The target was GTP pyrophosphokinase from Clostridium neonatale, possibly a single domain of it.

Target sequence: MIIRAMNLVDIYFKDKKDKGGNPYTEHLIYVMQNVETTEEKVVALLHDIMEDTDITEKEISDFGIQKVYIDAVKILTKKSCESYDQYINRIIKSKNQLAINVKIVDLEHNMNLDRLKIITSKDMVRNHKYKQAYNKLLPLKKVL

Starting nanobody, numbered sequentially along the chain: EVQLVESGGGLVQAGGSLRLSCVASGIDISDNALAWYRQPPGNERDWVATIFFGFTFYADSVKGRFTVSRDNAKNTLYLQMNSLEPEDTATYYCWDFKRSIWGQGTLVTVSS

All structures and outcomes here were computed, and no affinity was measured.

In the first round, Phe97Tyr in the nanobody's CDR3 decreased predicted affinity. Phe97 had rested against Glu26, Ile29, Tyr30 and Gln33 on a target helix. Tyrosine kept these contacts and added a hydrogen bond to Glu26, but elsewhere the binder's Phe55 lost touch with target Ile3. The new bond may not have made up for that lost packing, and the starting design remained the parent sequence.

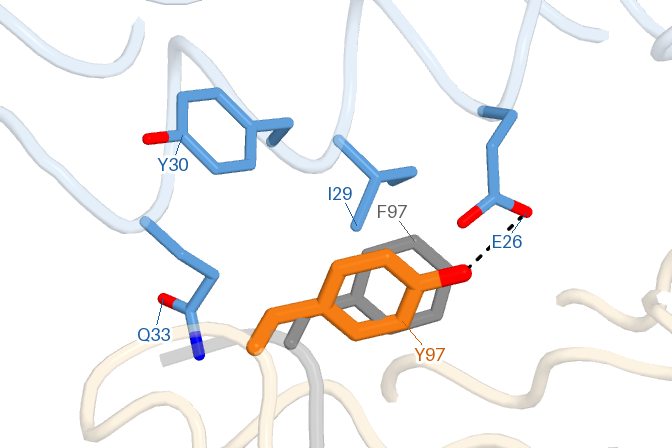
Phe97Tyr beside target Glu26, Ile29, Tyr30 and Gln33, with the old side chain gray, the new one orange and target residues blue. These views use one predicted model apiece and draw its polar contacts as dashes; only those that persist from model to model count as bonds in the text.

Ala33Tyr + Phe97Arg, in CDR1 and CDR3, was predicted to bind far worse. Both original residues had touched target Gln33, and the variant could not be placed reliably on the target. Tyrosine may have crowded a space suited to alanine, or arginine may have been a poor substitute for a ring against Ile29 and Tyr30. Neither change was kept.

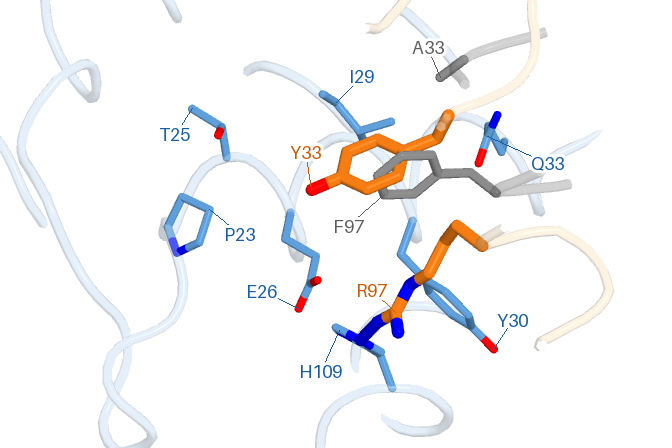
Ala33Tyr + Phe97Arg with nearby target residues, including Glu26, Ile29, Tyr30 and Gln33.

Next, Asn32Lys + Phe57Met was predicted to destabilize the complex and was dropped. Asn32 in CDR1 had only grazed target Gln33, whereas Phe57 in CDR2 had lain against target Met6 and Thr25. With no dependable model of the new complex, the effects of the added charge and the lost ring could not be separated.

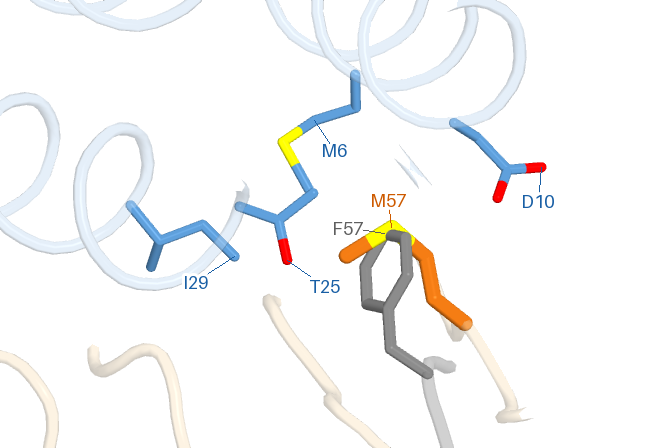
Phe57Met near target Met6, Asp10, Thr25 and Ile29.

Predicted affinity fell sharply with Lys98Ser in CDR3, and the parent sequence stood. Lysine had packed against target Gln33, a contact that the much shorter serine might have struggled to make. The variant's binding position was uncertain, however, and so modest a contact did not readily explain so large a loss.

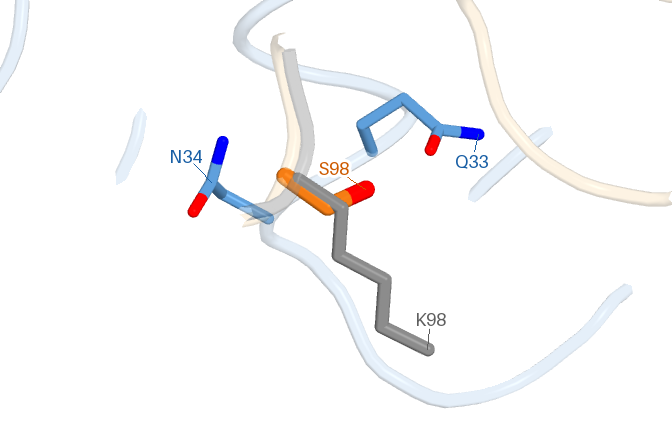
Lys98Ser near target Gln33 and Asn34, with the variant laid onto the earlier design's pose.

Asp31Tyr in CDR1 left predicted affinity essentially unchanged and was not adopted. Asp31 had formed a backbone hydrogen bond to target Gln33, while tyrosine only brushed that residue. Exchanging a small acid for a large ring to so little effect suggested that this side chain lay outside the core of the interface.

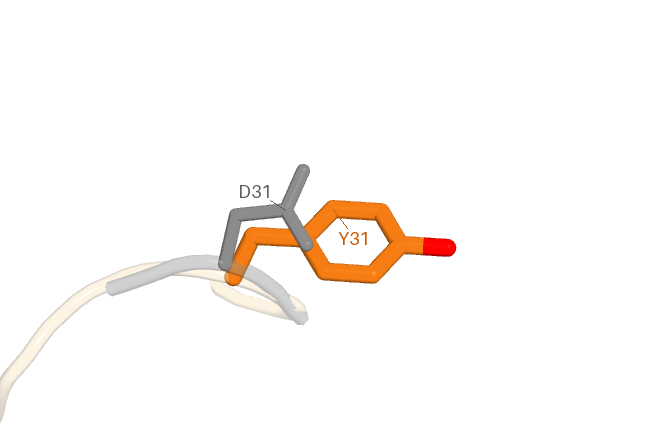
Asp31Tyr, with no target residue close enough to be drawn.

The CDR2 change Phe55Met was predicted to bind much worse and was discarded. Phe55 had covered Ile3, Met6, Asn7 and Asp10 along the target's N-terminal helix, and no convincing complex emerged without it. Methionine is also hydrophobic, but its narrow, flexible chain probably could not span successive helical turns as a flat ring did.

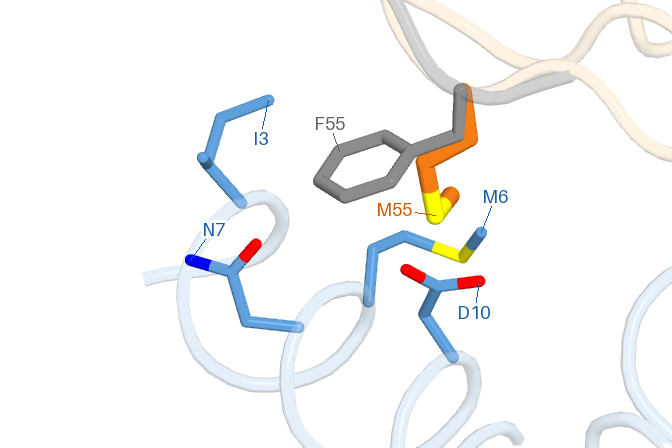
Phe55Met near target Ile3, Met6, Asn7 and Asp10, with the variant laid onto the earlier design's pose.

Phe52Asp, also in CDR2, was predicted to destabilize the complex severely and was likewise rejected. Phe52 had sat against a nonpolar patch formed by target Ile2, Met6 and Met32. The variant had no reliable placement, but aspartate would be expected to leave a gap there and to pay for burying a charge without a partner.

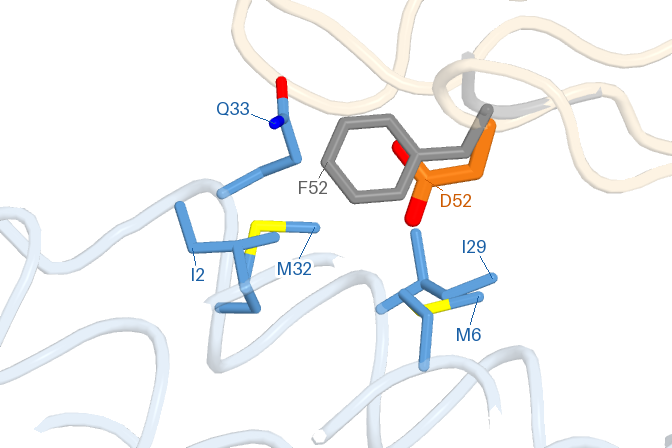
Phe52Asp near target Ile2, Met6, Ile29, Met32 and Gln33, with the variant laid onto the earlier design's pose.

With Phe55Leu + Phe97Leu, predicted affinity decreased greatly, so the parent sequence was retained. The pair removed the rings lying against the target's Ile3-to-Asp10 and Glu26-to-Gln33 stretches, and the binding mode became uncertain. Either change could have been responsible, although the result agreed with Phe55Met in suggesting that hydrophobicity alone was not enough.

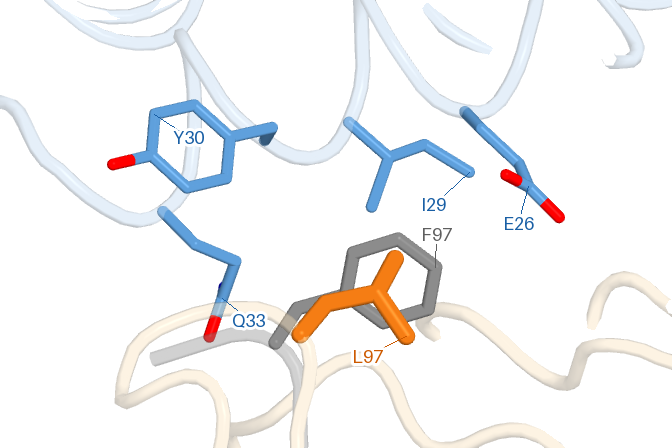
Phe97Leu near target Glu26, Ile29, Tyr30 and Gln33, with the variant laid onto the earlier design's pose.

Phe52Tyr + Phe97Tyr increased predicted affinity, and both changes entered the parent sequence. Tyr52 still met target Ile2, Met6 and Met32, and Tyr97 still met Glu26, Ile29, Tyr30 and Gln33. Tyrosine preserves a ring's packing surface while adding a polar edge, but the unchanged contacts did not account for the gain. Because Phe97Tyr alone had been unfavorable, the benefit presumably came from Phe52Tyr or from the combination.

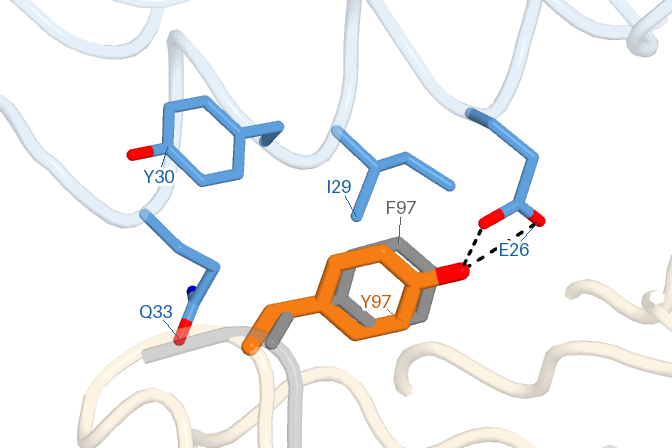
Phe97Tyr beside target Glu26, Ile29, Tyr30 and Gln33.

Tried on this new parent sequence, Lys98Ser made little difference to predicted affinity and was not carried forward. Serine maintained the contact with target Gln33, and the binder's Ala33 gained a backbone hydrogen bond to the same residue. The contrast with the earlier steep loss suggested that the need for lysine depended on the rest of the interface.

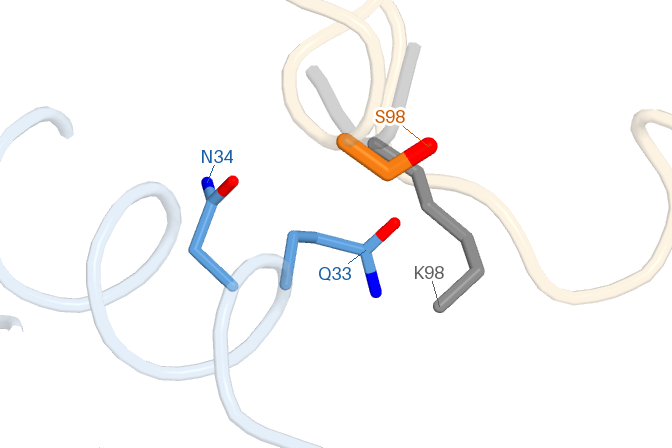
Lys98Ser beside target Gln33 and Asn34.

Phe53Leu in CDR2 was predicted to bind better and became part of the parent sequence. Leucine packed against target Ile3, as phenylalanine had. Elsewhere, the binder's Ala33 gained a backbone hydrogen bond to target Gln33 and its Phe57 reached target Asp10, while framework Asp60 lost a salt bridge to target Lys17. The smaller side chain may have let the loop settle more comfortably against the helix.

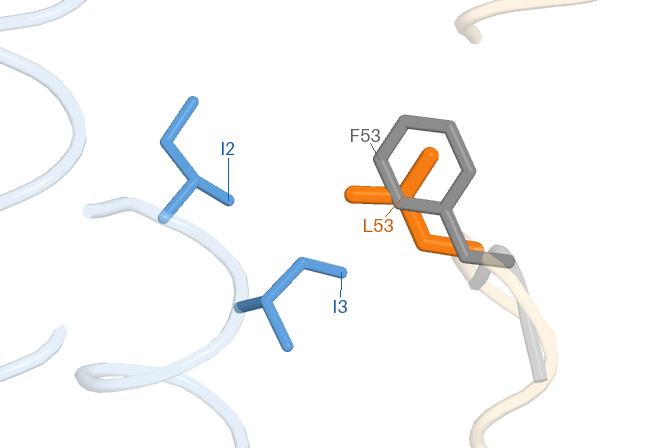
Phe53Leu beside target Ile2 and Ile3.

At the same position, Leu53Tyr decreased predicted affinity, and leucine stayed. Tyrosine made only glancing contact with target Ile3. Since leucine had now outperformed both aromatic residues, a compact aliphatic side chain appeared to fit this spot better than a ring.

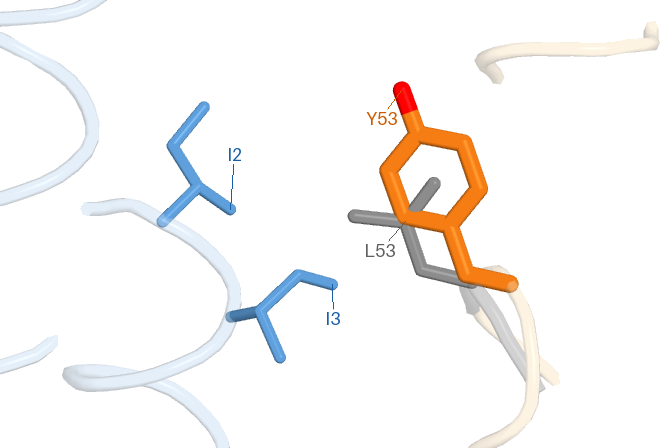
Leu53Tyr near target Ile2 and Ile3.

Asn32Asp in CDR1 was predicted to bind about as well as the parent sequence, which was kept. Both side chains lay at the fringe of target Gln33. The salt bridge between binder Asp60 and target Lys17 returned without evident benefit, suggesting that it contributed little.

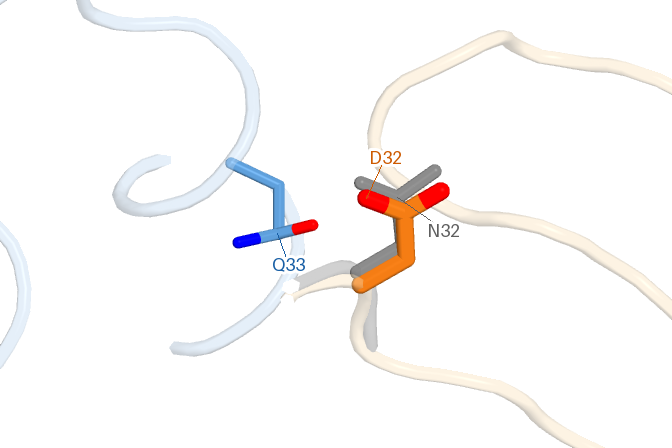
Asn32Asp near target Gln33.

Phe57Ala + Tyr97Lys brought a large decrease in predicted affinity and was set aside. In the parent sequence, Phe57 touched target Met6, Asp10, Thr25 and Ile29, while Tyr97 packed along its usual helix and hydrogen-bonded to Glu26. The variant yielded no trustworthy complex. Alanine offered neither much surface nor a polar group, and lysine lacked the ring's flat face, so either could have contributed.

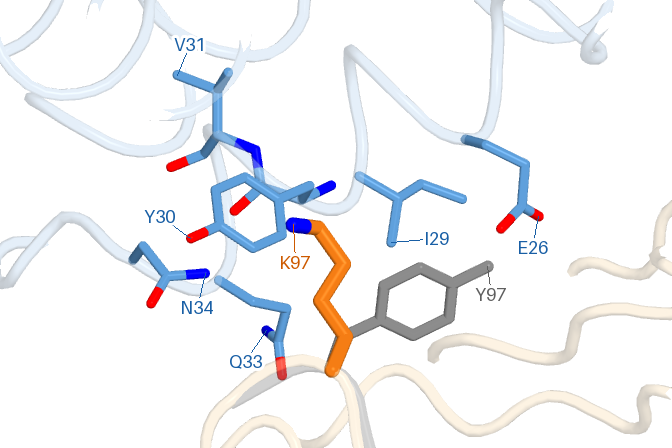
Tyr97Lys near target Glu26, Ile29, Tyr30 and Gln33, with the variant laid onto the earlier design's pose.

The CDR2 pair Thr50Ala + Tyr52Trp was predicted to destabilize the complex strongly and was not kept. Alanine removed the hydroxyl of Thr50, which had hydrogen-bonded to target Glu26, and tryptophan may have been too bulky for the patch of Ile2, Met6 and Met32. The modelled arrangement was too doubtful to distinguish these explanations.

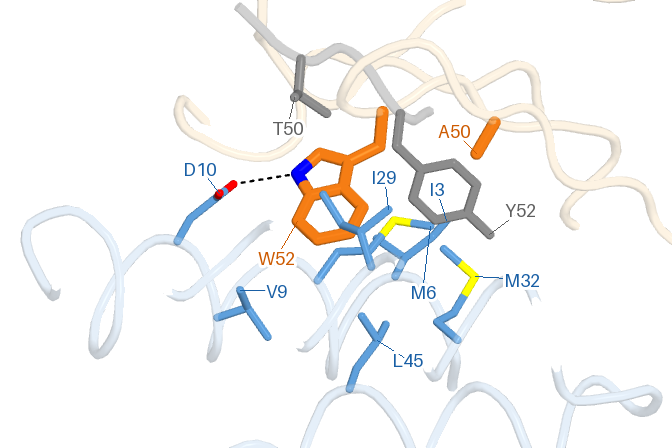
Thr50Ala + Tyr52Trp with nearby target residues, including Ile3, Met6, Ile29 and Met32.

Phe57Asn greatly increased predicted affinity and was adopted. Asparagine gave up the ring's packing against target Met6, Asp10, Thr25 and Ile29, and instead hydrogen-bonded to Asp10, a natural acceptor for its amide. Framework Glu44 and Asp60 formed salt bridges with target Lys117 and Lys14, respectively, and binder Lys98 gained a backbone hydrogen bond to target Asn34. Meanwhile, the binder's Trp47 and Thr50 lost their hydrogen bonds to target Glu26, and Trp47 no longer packed against it. Such widespread differences suggested that the nanobody had shifted on the target, so the gain probably reflected more than the bond to Asp10.

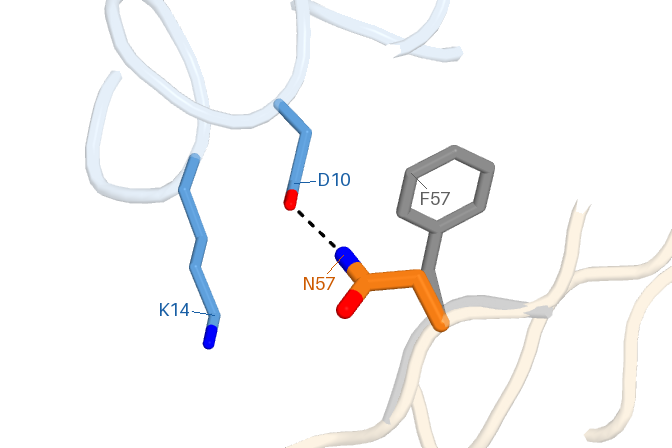
Phe57Asn beside target Asp10 and Lys14, with the old binder laid onto the new pose.

The best design therefore carried Phe52Tyr + Phe53Leu + Phe57Asn + Phe97Tyr. It was predicted to bind far better than the starting nanobody, and its interface was modelled with confidence.

Final sequence: EVQLVESGGGLVQAGGSLRLSCVASGIDISDNALAWYRQPPGNERDWVATIYLGFTNYADSVKGRFTVSRDNAKNTLYLQMNSLEPEDTATYYCWDYKRSIWGQGTLVTVSS

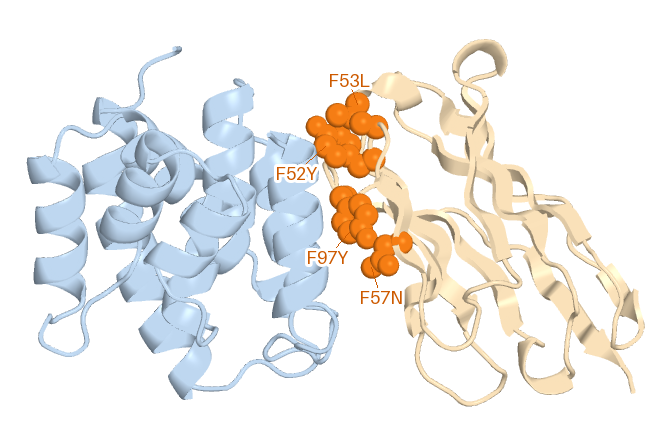
The whole final complex, with the target pale blue, the binder pale orange and the side chains that differ from the start as orange spheres.

Overall, the predictions favored a binder with aromatic rings against the target's helices: Tyr52 on Ile2, Met6 and Met32, Phe55 on Met6, Asn7 and Asp10, and Tyr97 on Glu26 and Ile29. The tyrosines were favorable as a pair, and the evidence that position 97 needed a ring came only from combined changes. Binder position 53 suited a compact hydrophobe against target Ile3, and position 57 a small hydrogen-bond donor facing target Asp10. Around this core, the preferred model placed binder Tyr37 against target Glu26, Ala33 and Lys98 against Gln33, and framework acids opposite Lys14 and Lys117, while the changes tried at binder positions 31 and 32 offered no gain. The predictions argued against a negative charge at binder position 52, a ring at 53, and replacing the ring at 55 with a flexible chain.